# Reading the interface between a minibinder and an NlpC/P60 domain

Let's start with the surface we are covering. On this NlpC/P60 domain-containing protein from Burkholderiales, a short N-terminal helix runs into a loop, and beside them lies a patch of strand from much later in the chain. A helical minibinder of 64 residues lies across this region.

Here is the target: MNATDANRYIGLPWRSGARGPDAFDCWGLLAWVQVHHFGVALPDLPSFLDDRRDLYQAMVETDRWRVVPTAFHGCGVLLRGGDRPHVGVYLEIDSGGVLHAQEGSGVVWTELRNLKRMGYPRASWYRL

And here is the starting binder: MTEEELLQFVFQKIKEIHEKKPLKETQRMLEKFMALVREAKTSEERLKAKEEIQKMFEEVMAEN

Predicted starting complex, target first:
Amino acid sequence: MNATDANRYIGLPWRSGARGPDAFDCWGLLAWVQVHHFGVALPDLPSFLDDRRDLYQAMVETDRWRVVPTAFHGCGVLLRGGDRPHVGVYLEIDSGGVLHAQEGSGVVWTELRNLKRMGYPRASWYRL
Amino acid sequence: MTEEELLQFVFQKIKEIHEKKPLKETQRMLEKFMALVREAKTSEERLKAKEEIQKMFEEVMAEN
């Protein structure tokens, strides 16, 4: 997945429970990108769940997601520091950044150097 | 004009931008448009924001 691919996602609307292709929530975008650009399948979770905690609990309980010390292209990202946990996909584009669907903004590209300013001072990297 | 209508206008313009502009420019324009959306609190202010967004869109699309 390159910059041209990521660019096509920018500005797609955020909608709770959305799994693409025309709208996403944060989990929906991560799952979509991993399946369609990285060949990785995530657990199929109900699209009506509005509680991101339930999604995290399902992932943790299956022990499928593993934290890694260093980001790599296509890895999952947990963003902390806001009101709620948030997820996205790390892409090694330019100096590195996170593609994520944010409520109120849609799908956005946030360079790593800007994560703190955007309200995400803590990031954790995950692989399947 | 409602906030939802203004947001739909913004997202449509960003879709047109990403077809011709690179990732950094597309993201930069989204940030500028969303700042105008956040500042507009009344129907009249949203119409003015839409006009400004259209002007910025035309300027971006005219650049090489």
């Amino acid at each position: 997945m390159n910059a041209t691919d990521a660019n096509r996602y920018i500005g797609l609307p955020w909608r709770s429970g959305a799994r693409g292709p025309d709208a996403f929530d944060c989990w929906g975008l991560l799952a979509w990108v991993q399946v369609h650009h990285f060949g990785v399948a995530l657990p199929d979770l109900p699209s009506f769940l509005d509680d991101r905690r339930d999604l995290y609990q399902a992932m943790v309980e299956t022990d499928r997601w593993r934290v890694v010390p260093t980001a790599f292209h296509g890895c999952g990202v947990l963003l902390r520091g806001g009101d709620r946990p948030h997820v996205g996909v790390y892409l090694e584009i330019d100096s590195g950044g996170v593609l994520h669907a944010q409520e109120g903004s849609g799908v956005v590209w946030t360079e790593l150097r800007n994560l703190k300013r955007m309200g995400y001072p803590r990031a954790s990297w995950y692989r399947l | 004009m409602t906030e939802e209508e203004l947001l739909q206008f913004v997202f449509q313009k960003i879709k047109e931008i990403h077809e011709k502009k690179p990732l950094k420019e597309t993201q930069r324009m989204l940030e500028k448009f969303m700042a105008l959306v956040r500042e507009a609190k009344t129907s009249e202010e949203r119409l003015k924001a839409k006009e400004e967004i259209q002007k910025m869109f035309e300027e971006v699309m005219a650049e090489n």

All structures and outcomes here are computational predictions, not measurements, and it would take experiments to confirm them.

The binder's first helix faces target N7 and R8 and the loop from I10 to P13. Its second helix crosses target N7 and I10 and reaches the strand that carries W109. Each candidate makes one substitution in the best design so far, which we call the reference, and is judged against it.

## The N-terminal helix and the neighboring strand

We begin with H18D. Binder H18, near the end of the first helix, rests against target N7 and R8 and hydrogen-bonds to N7 through its backbone. The substitution is expected to reduce affinity sharply. The model cannot place this binder reliably, so we have no new contacts to read. You might expect aspartate to pair with R8, but it is short and may sit poorly near the target's backbone carbonyl oxygens.

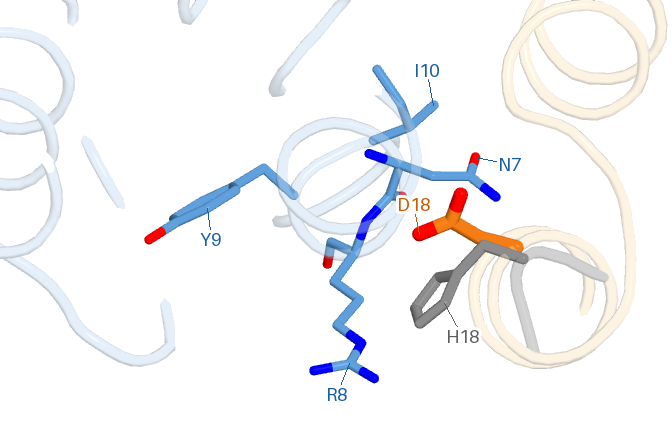
H18D laid onto the earlier design's pose near target N7, R8, Y9 and I10, with the old side chain gray, the new one orange and the target's residues blue. Each close-up shows one of several predicted models, with close polar atoms joined by dashes; the description keeps to bonds found in a majority of the models.

Now consider L23F, at the start of the second helix. Binder L23 nestles among target A6, N7, I10, I93 and W109. Phenylalanine is predicted to destabilize the complex severely, and no dependable binding arrangement emerges. The side chain is still hydrophobic, so the likely trouble is fitting a broad, rigid ring into this pocket.

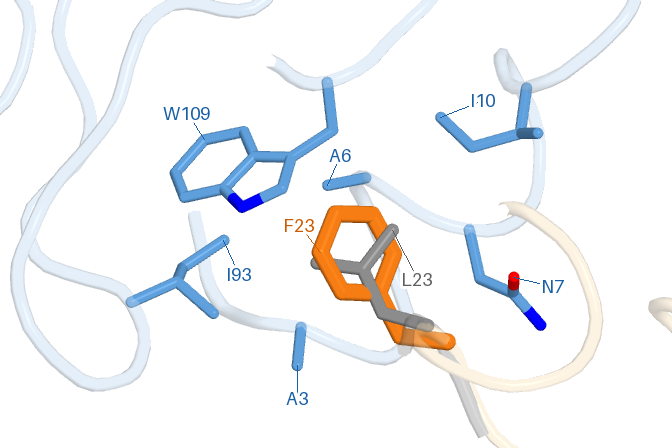
L23F with target A3, A6, N7, I10, I93 and W109.

One turn along comes Q27V. Binder Q27 lies against target V108 and W109 and forms a hydrogen bond with the W109 backbone. Here a large reduction in affinity is expected, again with the binder's placement uncertain. Valine has no polar group on its side chain, so it probably leaves the strand's backbone without a partner.

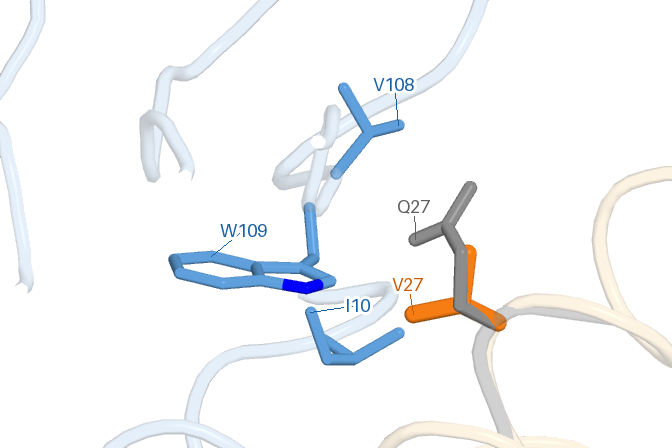
Q27V laid onto the earlier design's pose beside target I10, V108 and W109.

Q27N changes that same glutamine, with its contacts to target V108 and W109. This substitution is expected to enhance affinity. Asparagine gives up V108 but still touches W109 and bonds to its backbone. Set beside valine, this suggests that the amide matters, and that one carbon less may suit the distance to the strand. N27 joins the reference.

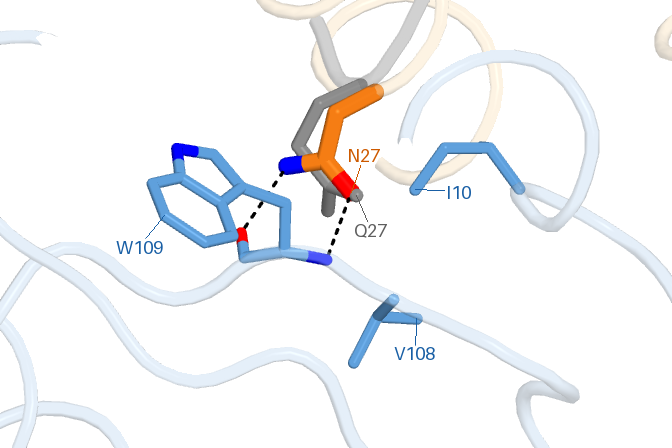
Q27N beside target I10, V108 and W109.

## The target loop and the binder's turn

On the first helix we have F11W. In the current reference, binder F11 leans on P13 in the target loop. Tryptophan is predicted to destabilize the complex greatly, leaving no trustworthy model of the contacts. Aromatic rings often stack well on proline, but the larger indole may not have room here.

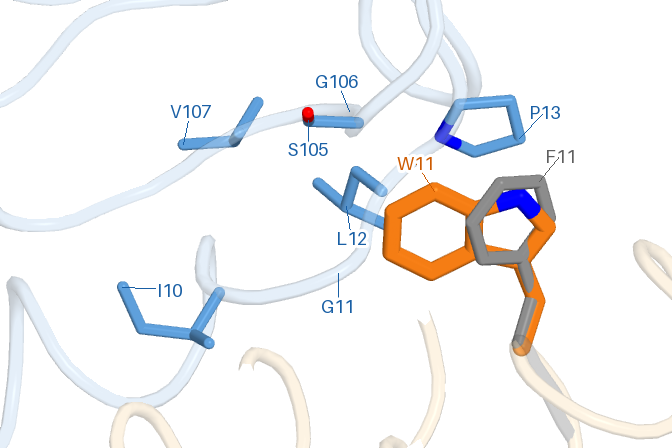
F11W laid onto the earlier design's pose near target I10 to P13 and S105 to V107.

P22A takes us to the turn between those binder helices, where P22 only grazes target N7. Predicted affinity is essentially unchanged. Alanine brushes N7 just as lightly, which suggests that the proline ring adds little to the interface. The reference keeps proline.

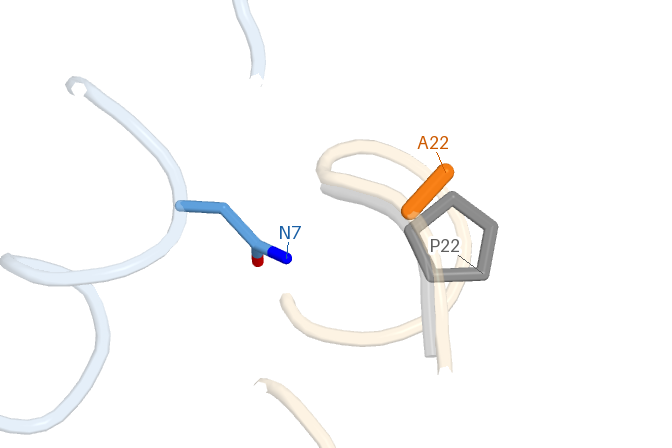
P22A next to target N7.

H18D now comes up again, this time with N27 in place, replacing the histidine that contacts target N7 and R8. Once more, affinity is expected to fall steeply. The binder has no reliable position on the target, so the change at 27 does not appear to make aspartate any more acceptable.

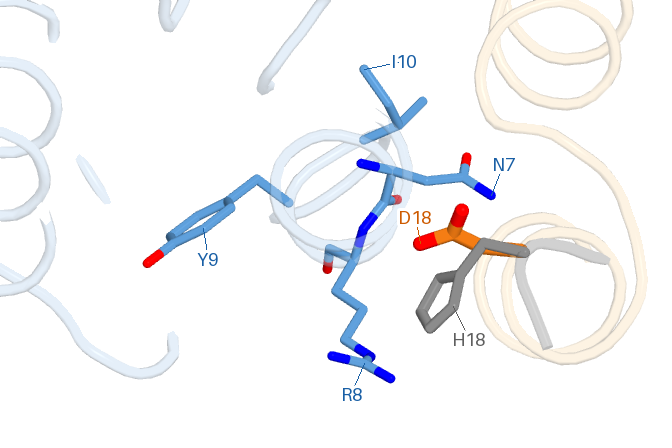
H18D laid onto the earlier design's pose near target N7, R8, Y9 and I10.

Back in the turn, P22Q replaces the proline that skims target N7. The complex is predicted to be about as stable as before. Glutamine reaches target T4 as well as N7, but both contacts are faint, probably too faint to matter. The reference stands.

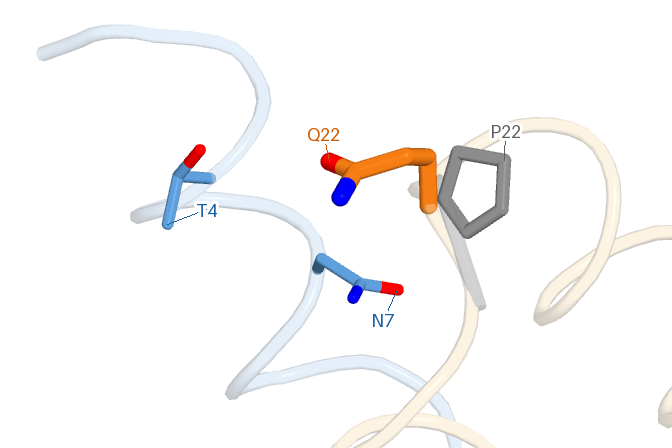
P22Q with target T4 and N7.

L23F also returns in the N27 background, where the leucine still sits among target A6, N7, I10, I93 and W109. The prediction is again a strongly destabilized complex. With no credible placement to inspect, a ring that fits the pocket poorly remains our best guess.

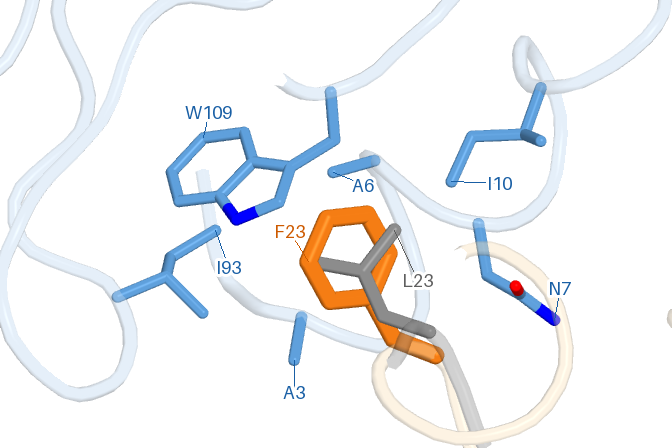
L23F among target A3, A6, N7, I10, I93 and W109.

## Along both helices

Farther down the second helix is L30Y. Binder L30 touches target I10 and G11. No appreciable change in affinity is expected. Yet tyrosine keeps those contacts, extends to target S105 and V108, and hydrogen-bonds to the S105 backbone, while binder N27 picks up I10. The contacts do not explain the neutral result, a reminder that touching more of the target need not help. Leucine stays.

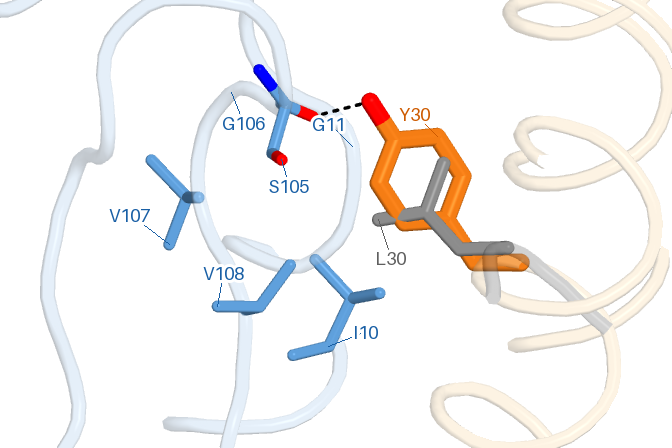
L30Y with target I10, G11 and S105 to V108.

Next is H18R, at the histidine that lies against target N7 and R8 and bonds to N7 through its backbone. Arginine is predicted to stabilize the complex. It preserves those interactions and adds hydrogen bonds to the backbone of target R8 and I10, although binder L30 loses touch with G11.

Notice that a positive residue is favored beside a target arginine, where a negative one was not. The likely explanation is that this position addresses backbone carbonyls as the target helix ends. Arginine has the reach and the hydrogen-bond donors for that, and aspartate has neither. The reference now carries R18 and N27.

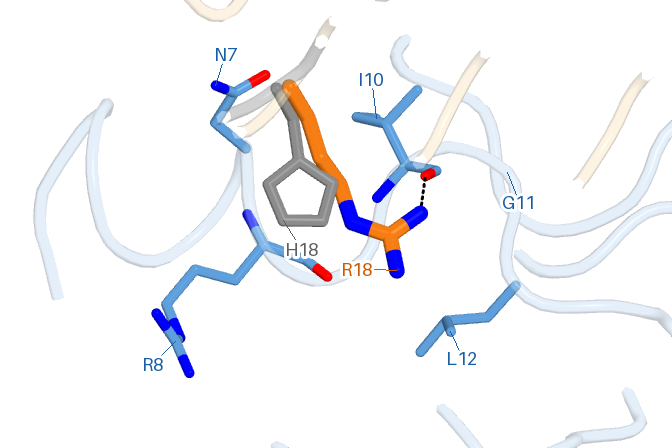
H18R with target N7, R8, I10, G11 and L12.

R38G lies far along the second helix, where binder R38 makes only glancing contact with target S105. Affinity is expected to stay about level. Glycine has no consistent contact with the target, and binder L30 comes away from I10. The arginine seems to contribute little in this design, but removing it brings no gain, so it remains.

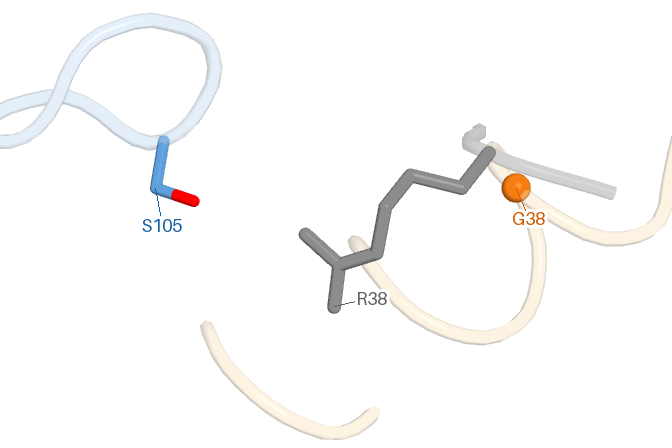
R38G near target S105.

## The hydrophobic pocket and the interface rim

We turn to L23R. In this reference, binder L23 contacts target A3 along with A6, N7, I10, I93 and W109. A major loss of stability is predicted for the complex, and the model settles on no convincing arrangement. Arginine would bring a long, charged side chain into a largely nonpolar pocket, which is probably costly.

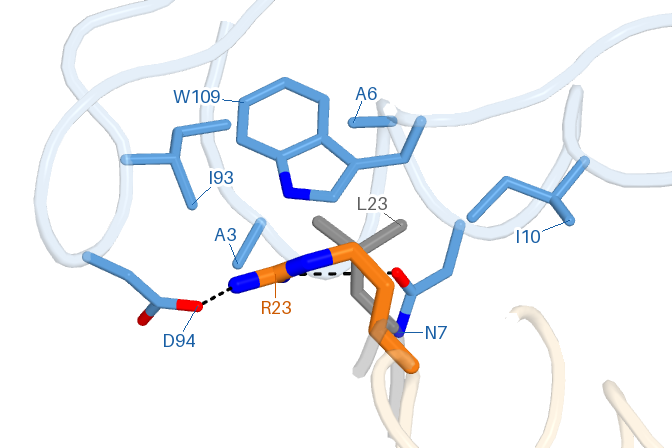
L23R with target A3, A6, N7, I10, I93, D94 and W109.

What about L23V, which puts a smaller hydrophobic residue in place of the leucine between the target's N-terminal helix, I10, I93 and W109? It is expected to reduce affinity drastically, and the binder's position is again unresolved. Valine may be too short to fill the pocket, and it is less suited to a helix. Taken with phenylalanine and arginine, this suggests a need for leucine's size and shape as well as its nonpolar character.

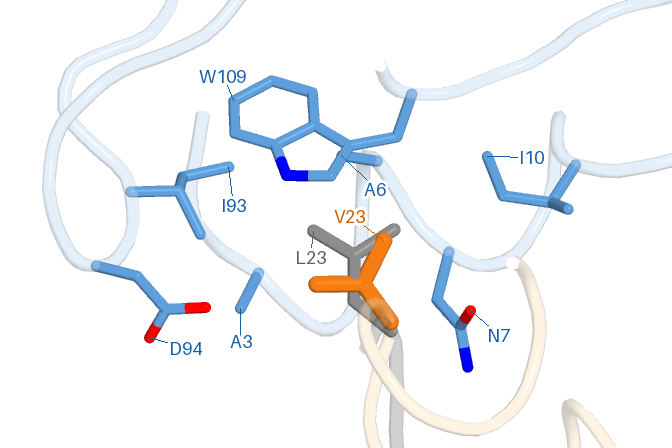
L23V with target A3, A6, N7, I10, I93, D94 and W109.

Next door, P22I replaces the proline at the fringe of target N7. The predicted stability of the complex hardly moves. Isoleucine touches N7 only lightly, and binder L23 gains a hydrogen bond from its backbone to N7, with no evident payoff. Small, polar and branched residues have all been neutral here, presumably because the side chain lies mostly outside the interface. Proline is retained.

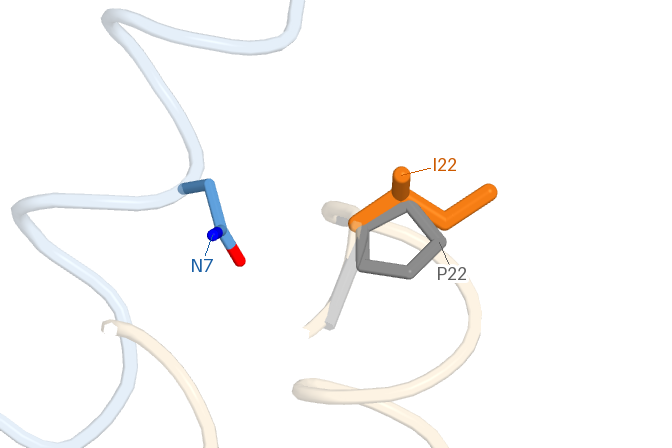
P22I beside target N7.

Then there is M34I, on the second helix, where binder M34 rests on target S105. Isoleucine is expected to enhance affinity. It rests on S105 too, and the differences appear elsewhere: binder F11 gains contact with target G106, and binder R38 now hydrogen-bonds to S105. A compact, less flexible side chain may let the helices sit closer to this end of the strand. I34 enters the reference.

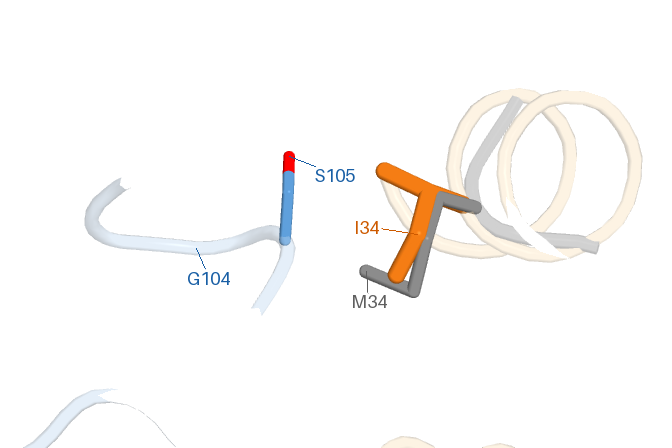
M34I beside target G104 and S105.

## The assembled interface

The best design overall combines H18R, Q27N and M34I. Its modelled interface is well defined, and its affinity is predicted to be much higher than that of the starting binder.

Here is its sequence: MTEEELLQFVFQKIKEIREKKPLKETNRMLEKFIALVREAKTSEERLKAKEEIQKMFEEVMAEN

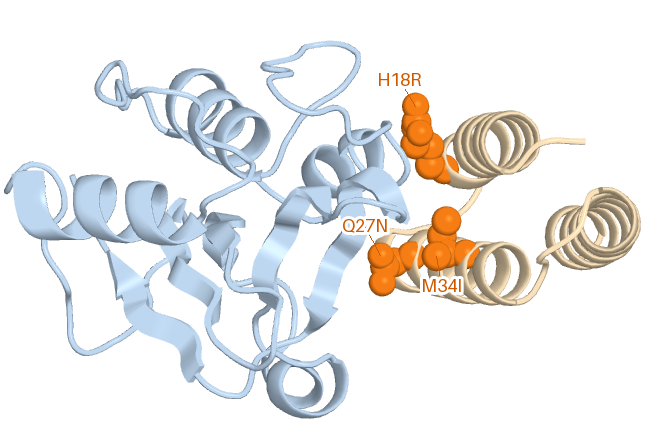
The whole final complex, with the target pale blue, the binder pale orange and the side chains that differ from the start as orange spheres.

So what does this target want? The predictions favor leucine at binder position 23, filling the pocket formed by target A3, A6, N7, I10, I93 and W109. They also favor hydrogen bonds to the target's backbone: a long donor, arginine, at 18 for R8 and I10, and a short amide, asparagine, at 27 for W109. Near target S105, they prefer phenylalanine at 11, against G11, P13 and G106, and isoleucine at 34.

Around these positions, binder I14, T26 and L30 cover target I10, while T26 and the backbone of K21 bond to N7, although 14, 21 and 26 were never varied. Positions 22, 30 and 38 appear more forgiving, with the caveat that R38 was tested before it formed its bond to S105.

What the predictions advise against is aspartate at 18, valine in place of the amide at 27, tryptophan at 11, and a smaller, aromatic or charged replacement for the leucine at 23.